Student: The target is a bacterial YbgC/FadM family acyl-CoA thioesterase.

Its sequence is: MHVYAVRIYYEDTDHSGVVYHANYLKYFERAREHLLGPDELVRLLKDQGVGFVVYKASLTFRAGATFGDVVEIRTDPRLVSDYRVAFTQNAHRQSDGELLVEGELDLVCVDANKQLVKLPASVTGQL

The starting minibinder is: GPGAFKLQPGYALKVTLILLPDGYLLIFRKAPADAEDEDKETLKQEKFFAKDRDKVLRIFNEQMN

All structures and effects on binding here are computed rather than measured.

What happens with E to I at binder position 38?

Tutor: E38, in a loop, rests on target T60 and forms a salt bridge with target R62, but also lies near the target's negative E102. The mutant is a better predicted binder and becomes the reference. I38 keeps the T60 contact, and binder N61 gains contacts with target Y20 and A22. Removing the charge repulsion probably outweighs losing the salt bridge.

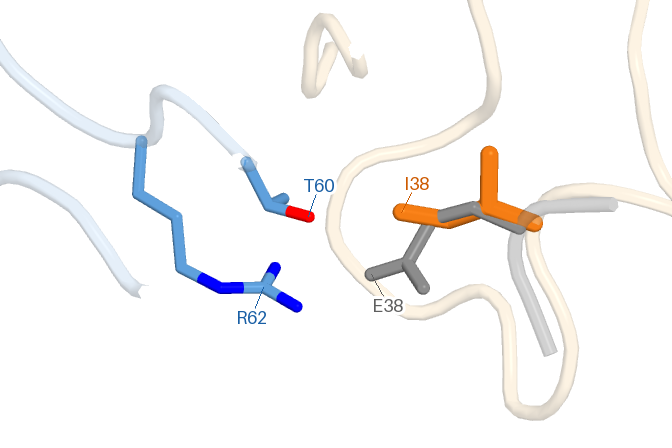
E to I at position 38, with the old side chain gray, the new one orange, and target T60 and R62 blue. Throughout, dashed lines are the polar contacts of just the one model drawn; some don't hold up in repeat predictions, and the text doesn't count them.

Student: What about M to Y at position 64?

Tutor: M64, in the binder's helix, sits against target H21 and F61. Tyrosine makes a poorer predicted binder, so methionine stays. Y64 touches the same pair, but binder N65 loses hydrogen bonds to target D14 and the H21 backbone. The rigid ring may nudge its neighbor out of place.

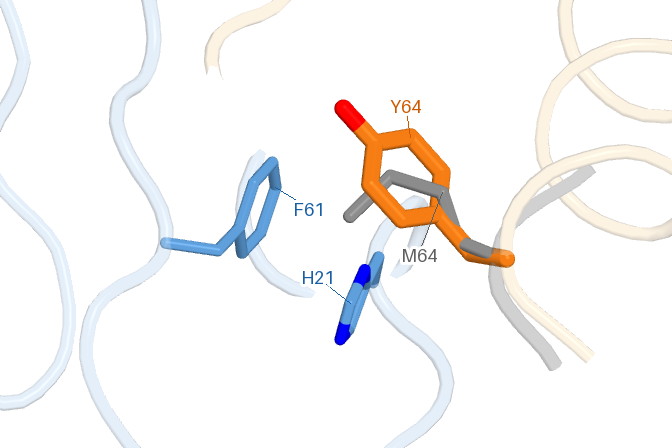
M to Y at position 64, with target H21 and F61.

Student: And L to V at position 13 with L to I at position 17?

Tutor: Both lie in the binder's first strand, making backbone hydrogen bonds to target F61 and A57, respectively. The pair gives a better predicted binder, and both mutations carry forward. Those bonds persist, and I17 now reaches target L25, although binder N65 stops leaning on target D14. Beta-branched side chains suit strands, which may help alongside the new contact, but neither mutation can take the credit alone.

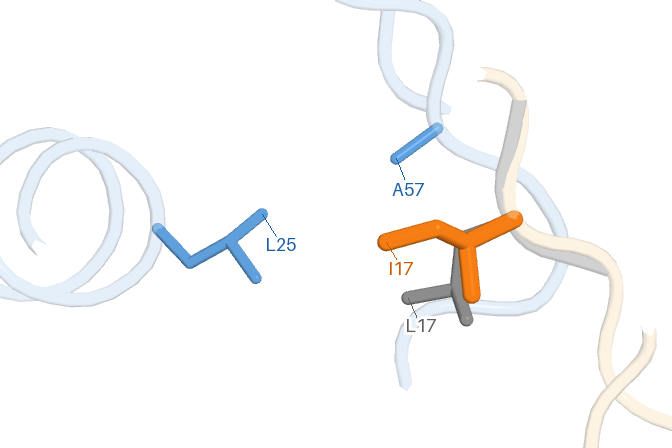
L to I at position 17, with target L25 and A57.

Student: How does I to V at position 18 fare with F to S at position 60?

Tutor: I18, in the first strand, only grazes target Y55 and K56, while F60, in the helix, nestles among target H21, A22, L25 and F61. This is a far poorer predicted binder, and the reference stands. V18 still grazes its neighbors, but S60 has no lasting contact and the binder shifts, with its L7 leaving target F61 and A63. Losing a large hydrophobic side chain is the likelier cause, though the mutations aren't separated.

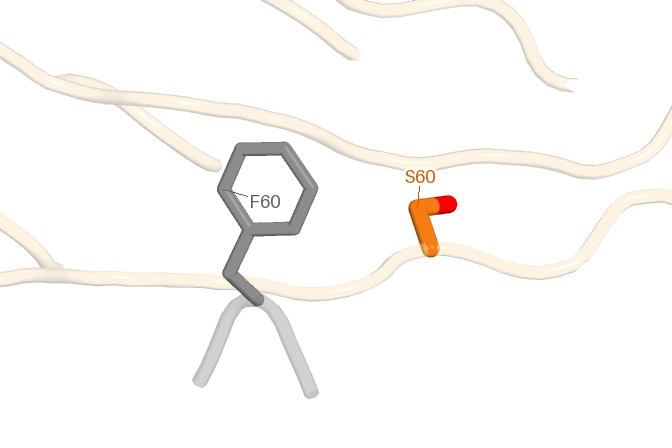
F to S at position 60, with the old binder laid onto the new pose.

Student: What does L to R at position 7 do?

Tutor: L7, in a loop, lies against target F61, R62 and A63. With arginine the design is a much poorer predicted binder, so leucine remains. R7 finds no stable partner, and binder V15, I17 and I38 lose their packing against the target too. A positive charge probably fits badly on this partly hydrophobic patch beside target R62.

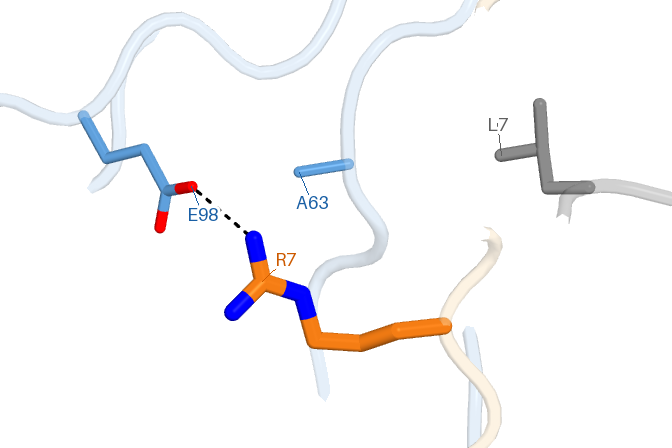
L to R at position 7, with the old binder laid onto the new pose and target A63 and E98 drawn.

Student: Suppose we combine A to V at position 12, A to G at position 33 and F to I at position 60?

Tutor: A12, in the first strand, brushes target T60, F61 and R62. A33, in a loop, hydrogen-bonds through its backbone to target R62, and F60 touches target H21, A22, L25 and F61. The result is a better predicted binder, and all three mutations enter the reference. V12 packs against T60 and R62, and G33 keeps the backbone bond. I60 touches only H21 and A22, while binder L57 settles onto A22 and L25. Fuller packing along the strand and a refitted helix may both contribute.

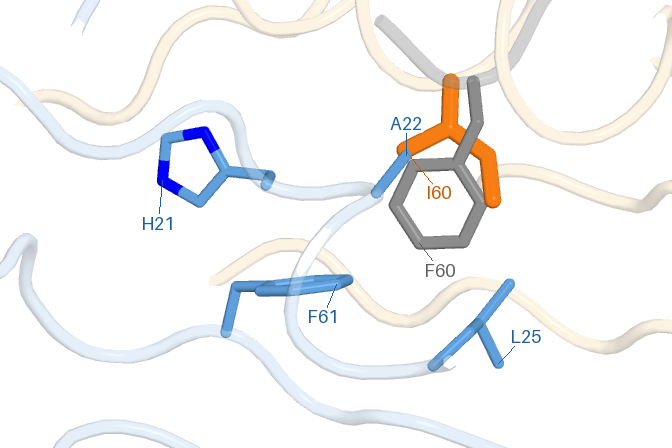
F to I at position 60, with target H21, A22, L25 and F61.

Student: What of V to F at position 15, I to S at position 60 and N to G at position 65?

Tutor: V15, in the first strand, pairs with the backbone of target L59 and touches target F61. I60 meets target H21 and A22, and the terminal N65 hydrogen-bonds to target D14, V19 and H21 while resting on Y20. This mutant is a far poorer predicted binder and is dropped. It cannot be placed reliably on the target, so its contacts are unknown. Crowding at 15, lost packing at 60 and lost bonds at 65 are all possible causes.

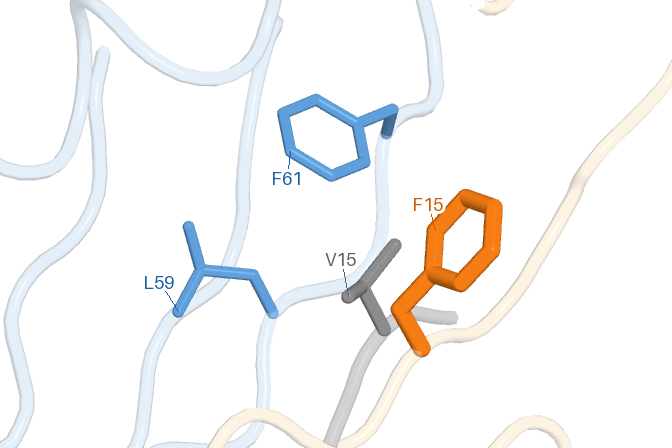
V to F at position 15, with target L59 and F61.

Student: And L to K at position 25, K to A at position 30 and L to F at position 57?

Tutor: The binder's L25 and K30, in its second strand, make no consistent target contact, while L57, in the helix, touches target A22 and L25. Predicted binding is about the same, so the reference is kept. The strand positions remain out of contact, and F57 adds target K26 with no evident benefit.

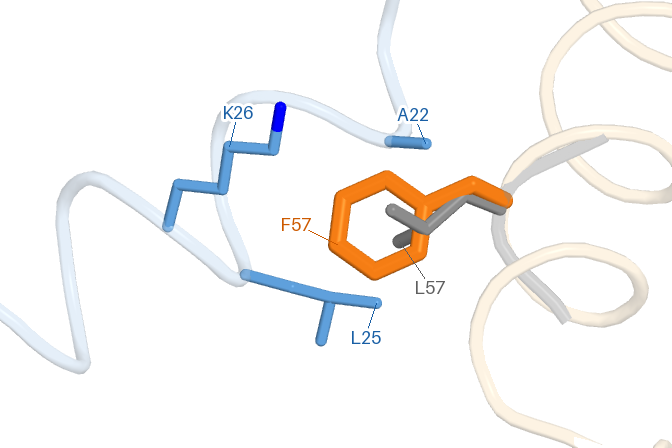
L to F at position 57, with target A22, L25 and K26.

Student: How about G to Y at position 33?

Tutor: G33 holds target R62 through a backbone hydrogen bond. Tyrosine yields a comparable predicted binder, and glycine stays. Y33 keeps the bond and also lies against R62. The useful interaction here seems to come from the backbone, which alanine, glycine and tyrosine all supply.

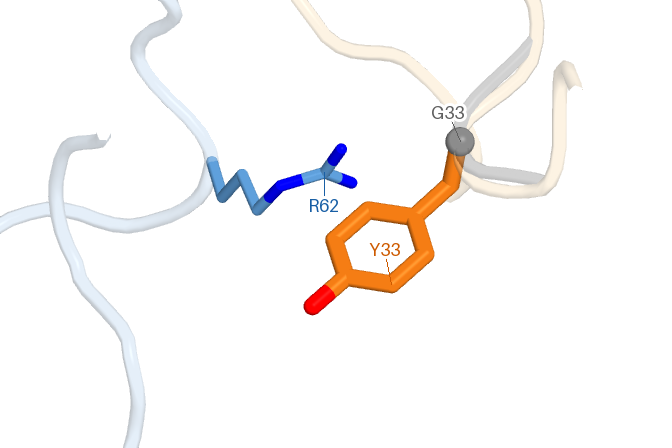
G to Y at position 33, with target R62.

Student: What follows from I to L at position 60?

Tutor: I60 rests on target H21 and A22. The mutant is neither a better nor a poorer predicted binder, so isoleucine is retained. L60 keeps both contacts and adds target F61. These hydrophobic side chains are equal in size and probably fill the space about equally well.

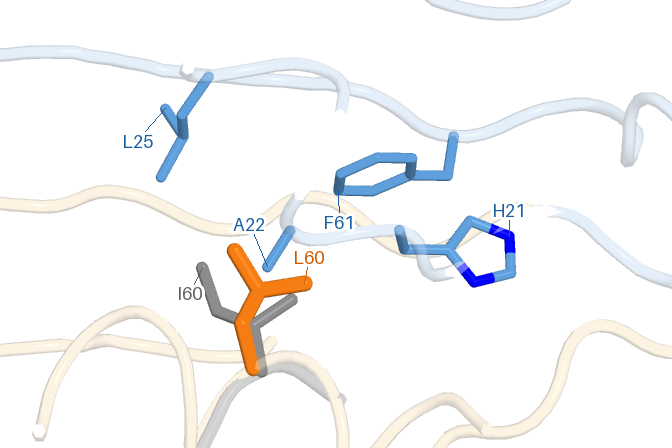
I to L at position 60, with target H21, A22, L25 and F61.

Student: What about L to K at position 57 with M to L at position 64?

Tutor: L57 touches target A22 and L25, and M64 touches target H21 and F61. Predicted binding hardly moves, and neither mutation is kept. K57 retains only A22, L64 keeps both partners, and binder N65 loses its packing on target D14. Leucine may stand in for methionine more easily than tyrosine does because it is similarly sized and aliphatic.

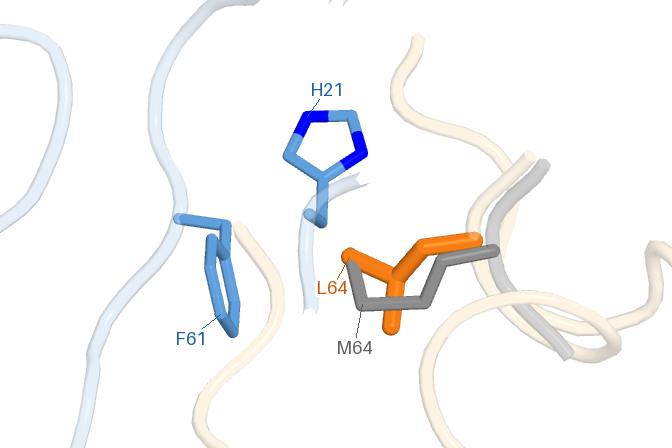
M to L at position 64, with target H21 and F61.

Student: And P to K at position 2, L to A at position 19 and L to Y at position 57?

Tutor: P2, in a loop, has no regular target partner. L19, in the first strand, touches target Y55 and pairs with its backbone, while L57 meets target A22 and L25. Together they give a similar predicted binder, leaving the reference unchanged. K2 stays free, A19 keeps both interactions with Y55, and Y57 adds target K26. Position 19 may depend more on its backbone than on side-chain size.

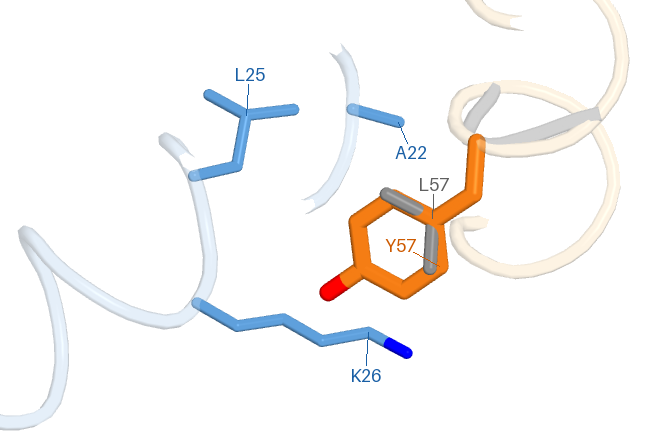
L to Y at position 57, with target A22, L25 and K26.

Student: What happens with N to M at position 65?

Tutor: N65 hydrogen-bonds to target D14, H21 and the V19 backbone, and lies against D14 and Y20. The mutant is about as good a predicted binder, so asparagine stays. M65 keeps only the Y20 contact, while binder L7 trades target H21 for R62. Those hydrogen bonds apparently add little overall, perhaps because water competes for them at the chain's end.

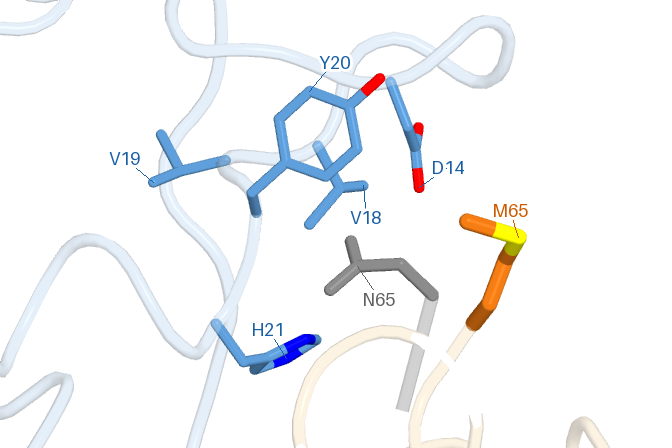
N to M at position 65, with target D14, V18, V19, Y20 and H21.

Student: And N to H at position 65?

Tutor: The starting point is the same asparagine, touching target D14, V19, Y20 and H21. Histidine leaves predicted binding roughly level and isn't adopted. H65 preserves the contacts except the bond to V19, and binder L7 gains target R62. Keeping most of the network does no better than giving it up, which suggests a tolerant position.

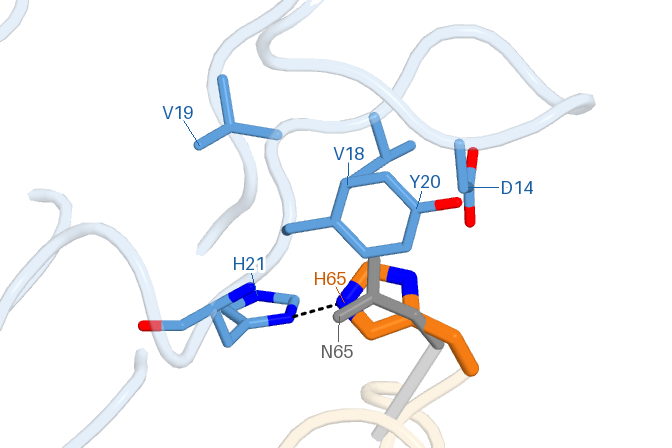
N to H at position 65, with target D14, V18, V19, Y20 and H21.

Student: How do V to S at position 15, I to W at position 18 and N to L at position 61 fare?

Tutor: V15 pairs with target L59 and touches target F61, and I18 skims target Y55 and K56. Binder N61, in the helix, rests on target Y20 and A22 and hydrogen-bonds to the backbone of H21 and A22. A much poorer predicted binder results, so the reference holds. S15 keeps its backbone bond but loses F61, and L61 retains only Y20, although W18 now presses on Y55 and K56. Binder G33 also loses its bond to target R62. Lost packing and lost hydrogen bonds could each be responsible.

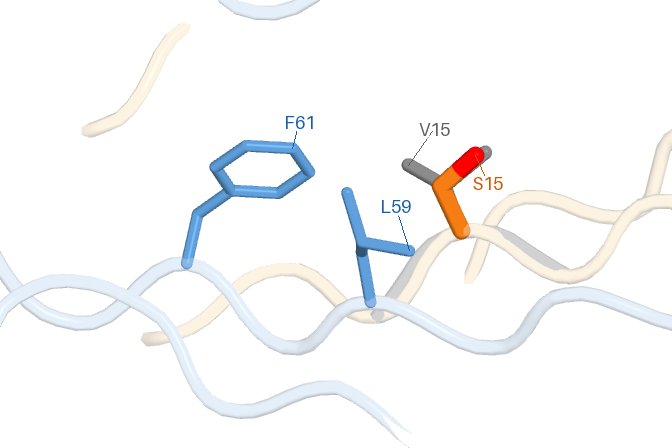
V to S at position 15, with target L59 and F61.

Student: What about I to Y at position 17 with V to L at position 56?

Tutor: I17 pairs with target A57 and touches target L25, which V56, in the helix, only just reaches. This is an essentially equivalent predicted binder, and the reference stays. Y17 keeps its interactions and adds packing on target V54 and A57, while binder L56 and I60 both meet L25. The contacts don't explain why this extra packing brings no gain.

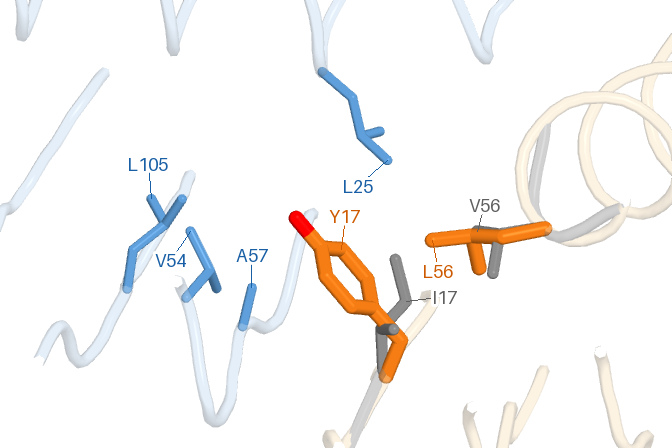
I to Y at position 17 and V to L at position 56, with target L25, V54, A57 and L105.

Student: What does Y to E at position 11 do?

Tutor: Y11, in the first strand, makes only glancing contact with target R62. There is little change in predicted binding, and tyrosine remains. E11 is just as marginal, and binder L7 swaps target H21 for R62. The new negative charge is probably too loosely placed to form a useful salt bridge.

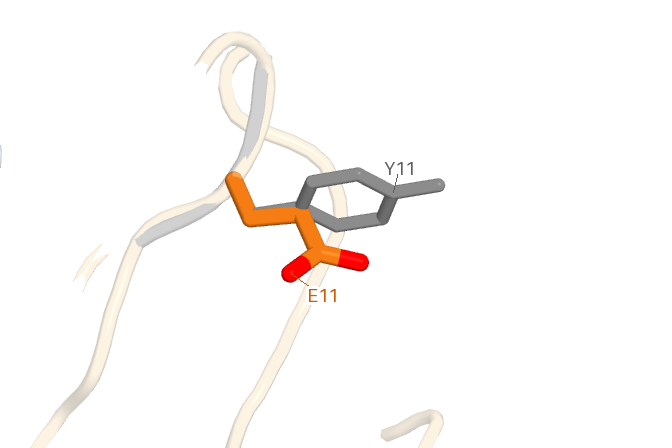
Y to E at position 11 of the binder.

Student: And V to Y at position 15 with I to V at position 60?

Tutor: V15 pairs with target L59 and touches target F61, while I60 sits on target H21 and A22. The combination is a far poorer predicted binder and is set aside. Y15 keeps its interactions and adds packing on L59, but V60 scarcely reaches A22, and binder L7, V12 and I17 each lose packing against the target. The ring may wedge the surfaces apart, valine may be too short, or both.

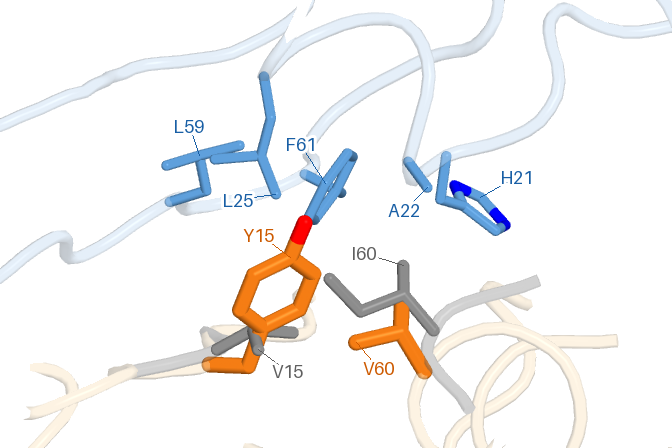
V to Y at position 15 and I to V at position 60, with target H21, A22, L25, L59 and F61.

Student: Which design comes out best overall?

Tutor: It is the current reference, carrying A to V at position 12, L to V at position 13, L to I at position 17, A to G at position 33, E to I at position 38 and F to I at position 60. It is a far better predicted binder than the start, with a confidently modelled interface.

Its sequence is: GPGAFKLQPGYVVKVTIILLPDGYLLIFRKAPGDAEDIDKETLKQEKFFAKDRDKVLRIINEQMN

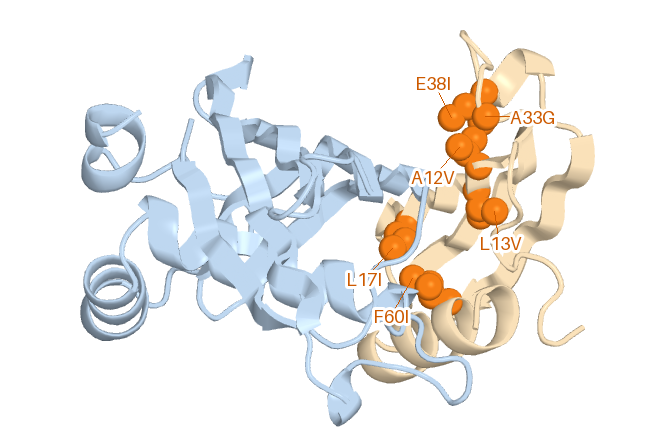
The whole final complex, with the target pale blue, the binder pale orange, and side chains that differ from the start as orange spheres.

Student: So what does this target want from a binder?

Tutor: The predictions favor a strand whose positions 13, 15, 17 and 19 pair backbone to backbone with target F61, L59, A57 and Y55. The best design has beta-branched residues at 12, 13, 15 and 17. Position 17 appears to have room for a ring, whereas valine looks safest at 15, though every replacement there comes with other mutations. In the binder's loops, leucine is favored at 7 against target F61 and A63, and isoleucine over glutamate at 38, near target E102.

They also favor a helix covering target H21, A22 and L25, with a substantial hydrophobic residue such as isoleucine or leucine at 60 and methionine or leucine at 64. Binder N61 seems worth keeping for its bonds to the target backbone. Binder R53 forms a salt bridge with target E29, but no mutant tests it. Binder positions 11, 33, 57 and 65 look tolerant, and added contacts don't guarantee better predicted binding.

The predictions argue against arginine at 7 and tyrosine at 64 and, less certainly because the mutations come in groups, against serine or aromatic rings at 15 and serine or valine at 60.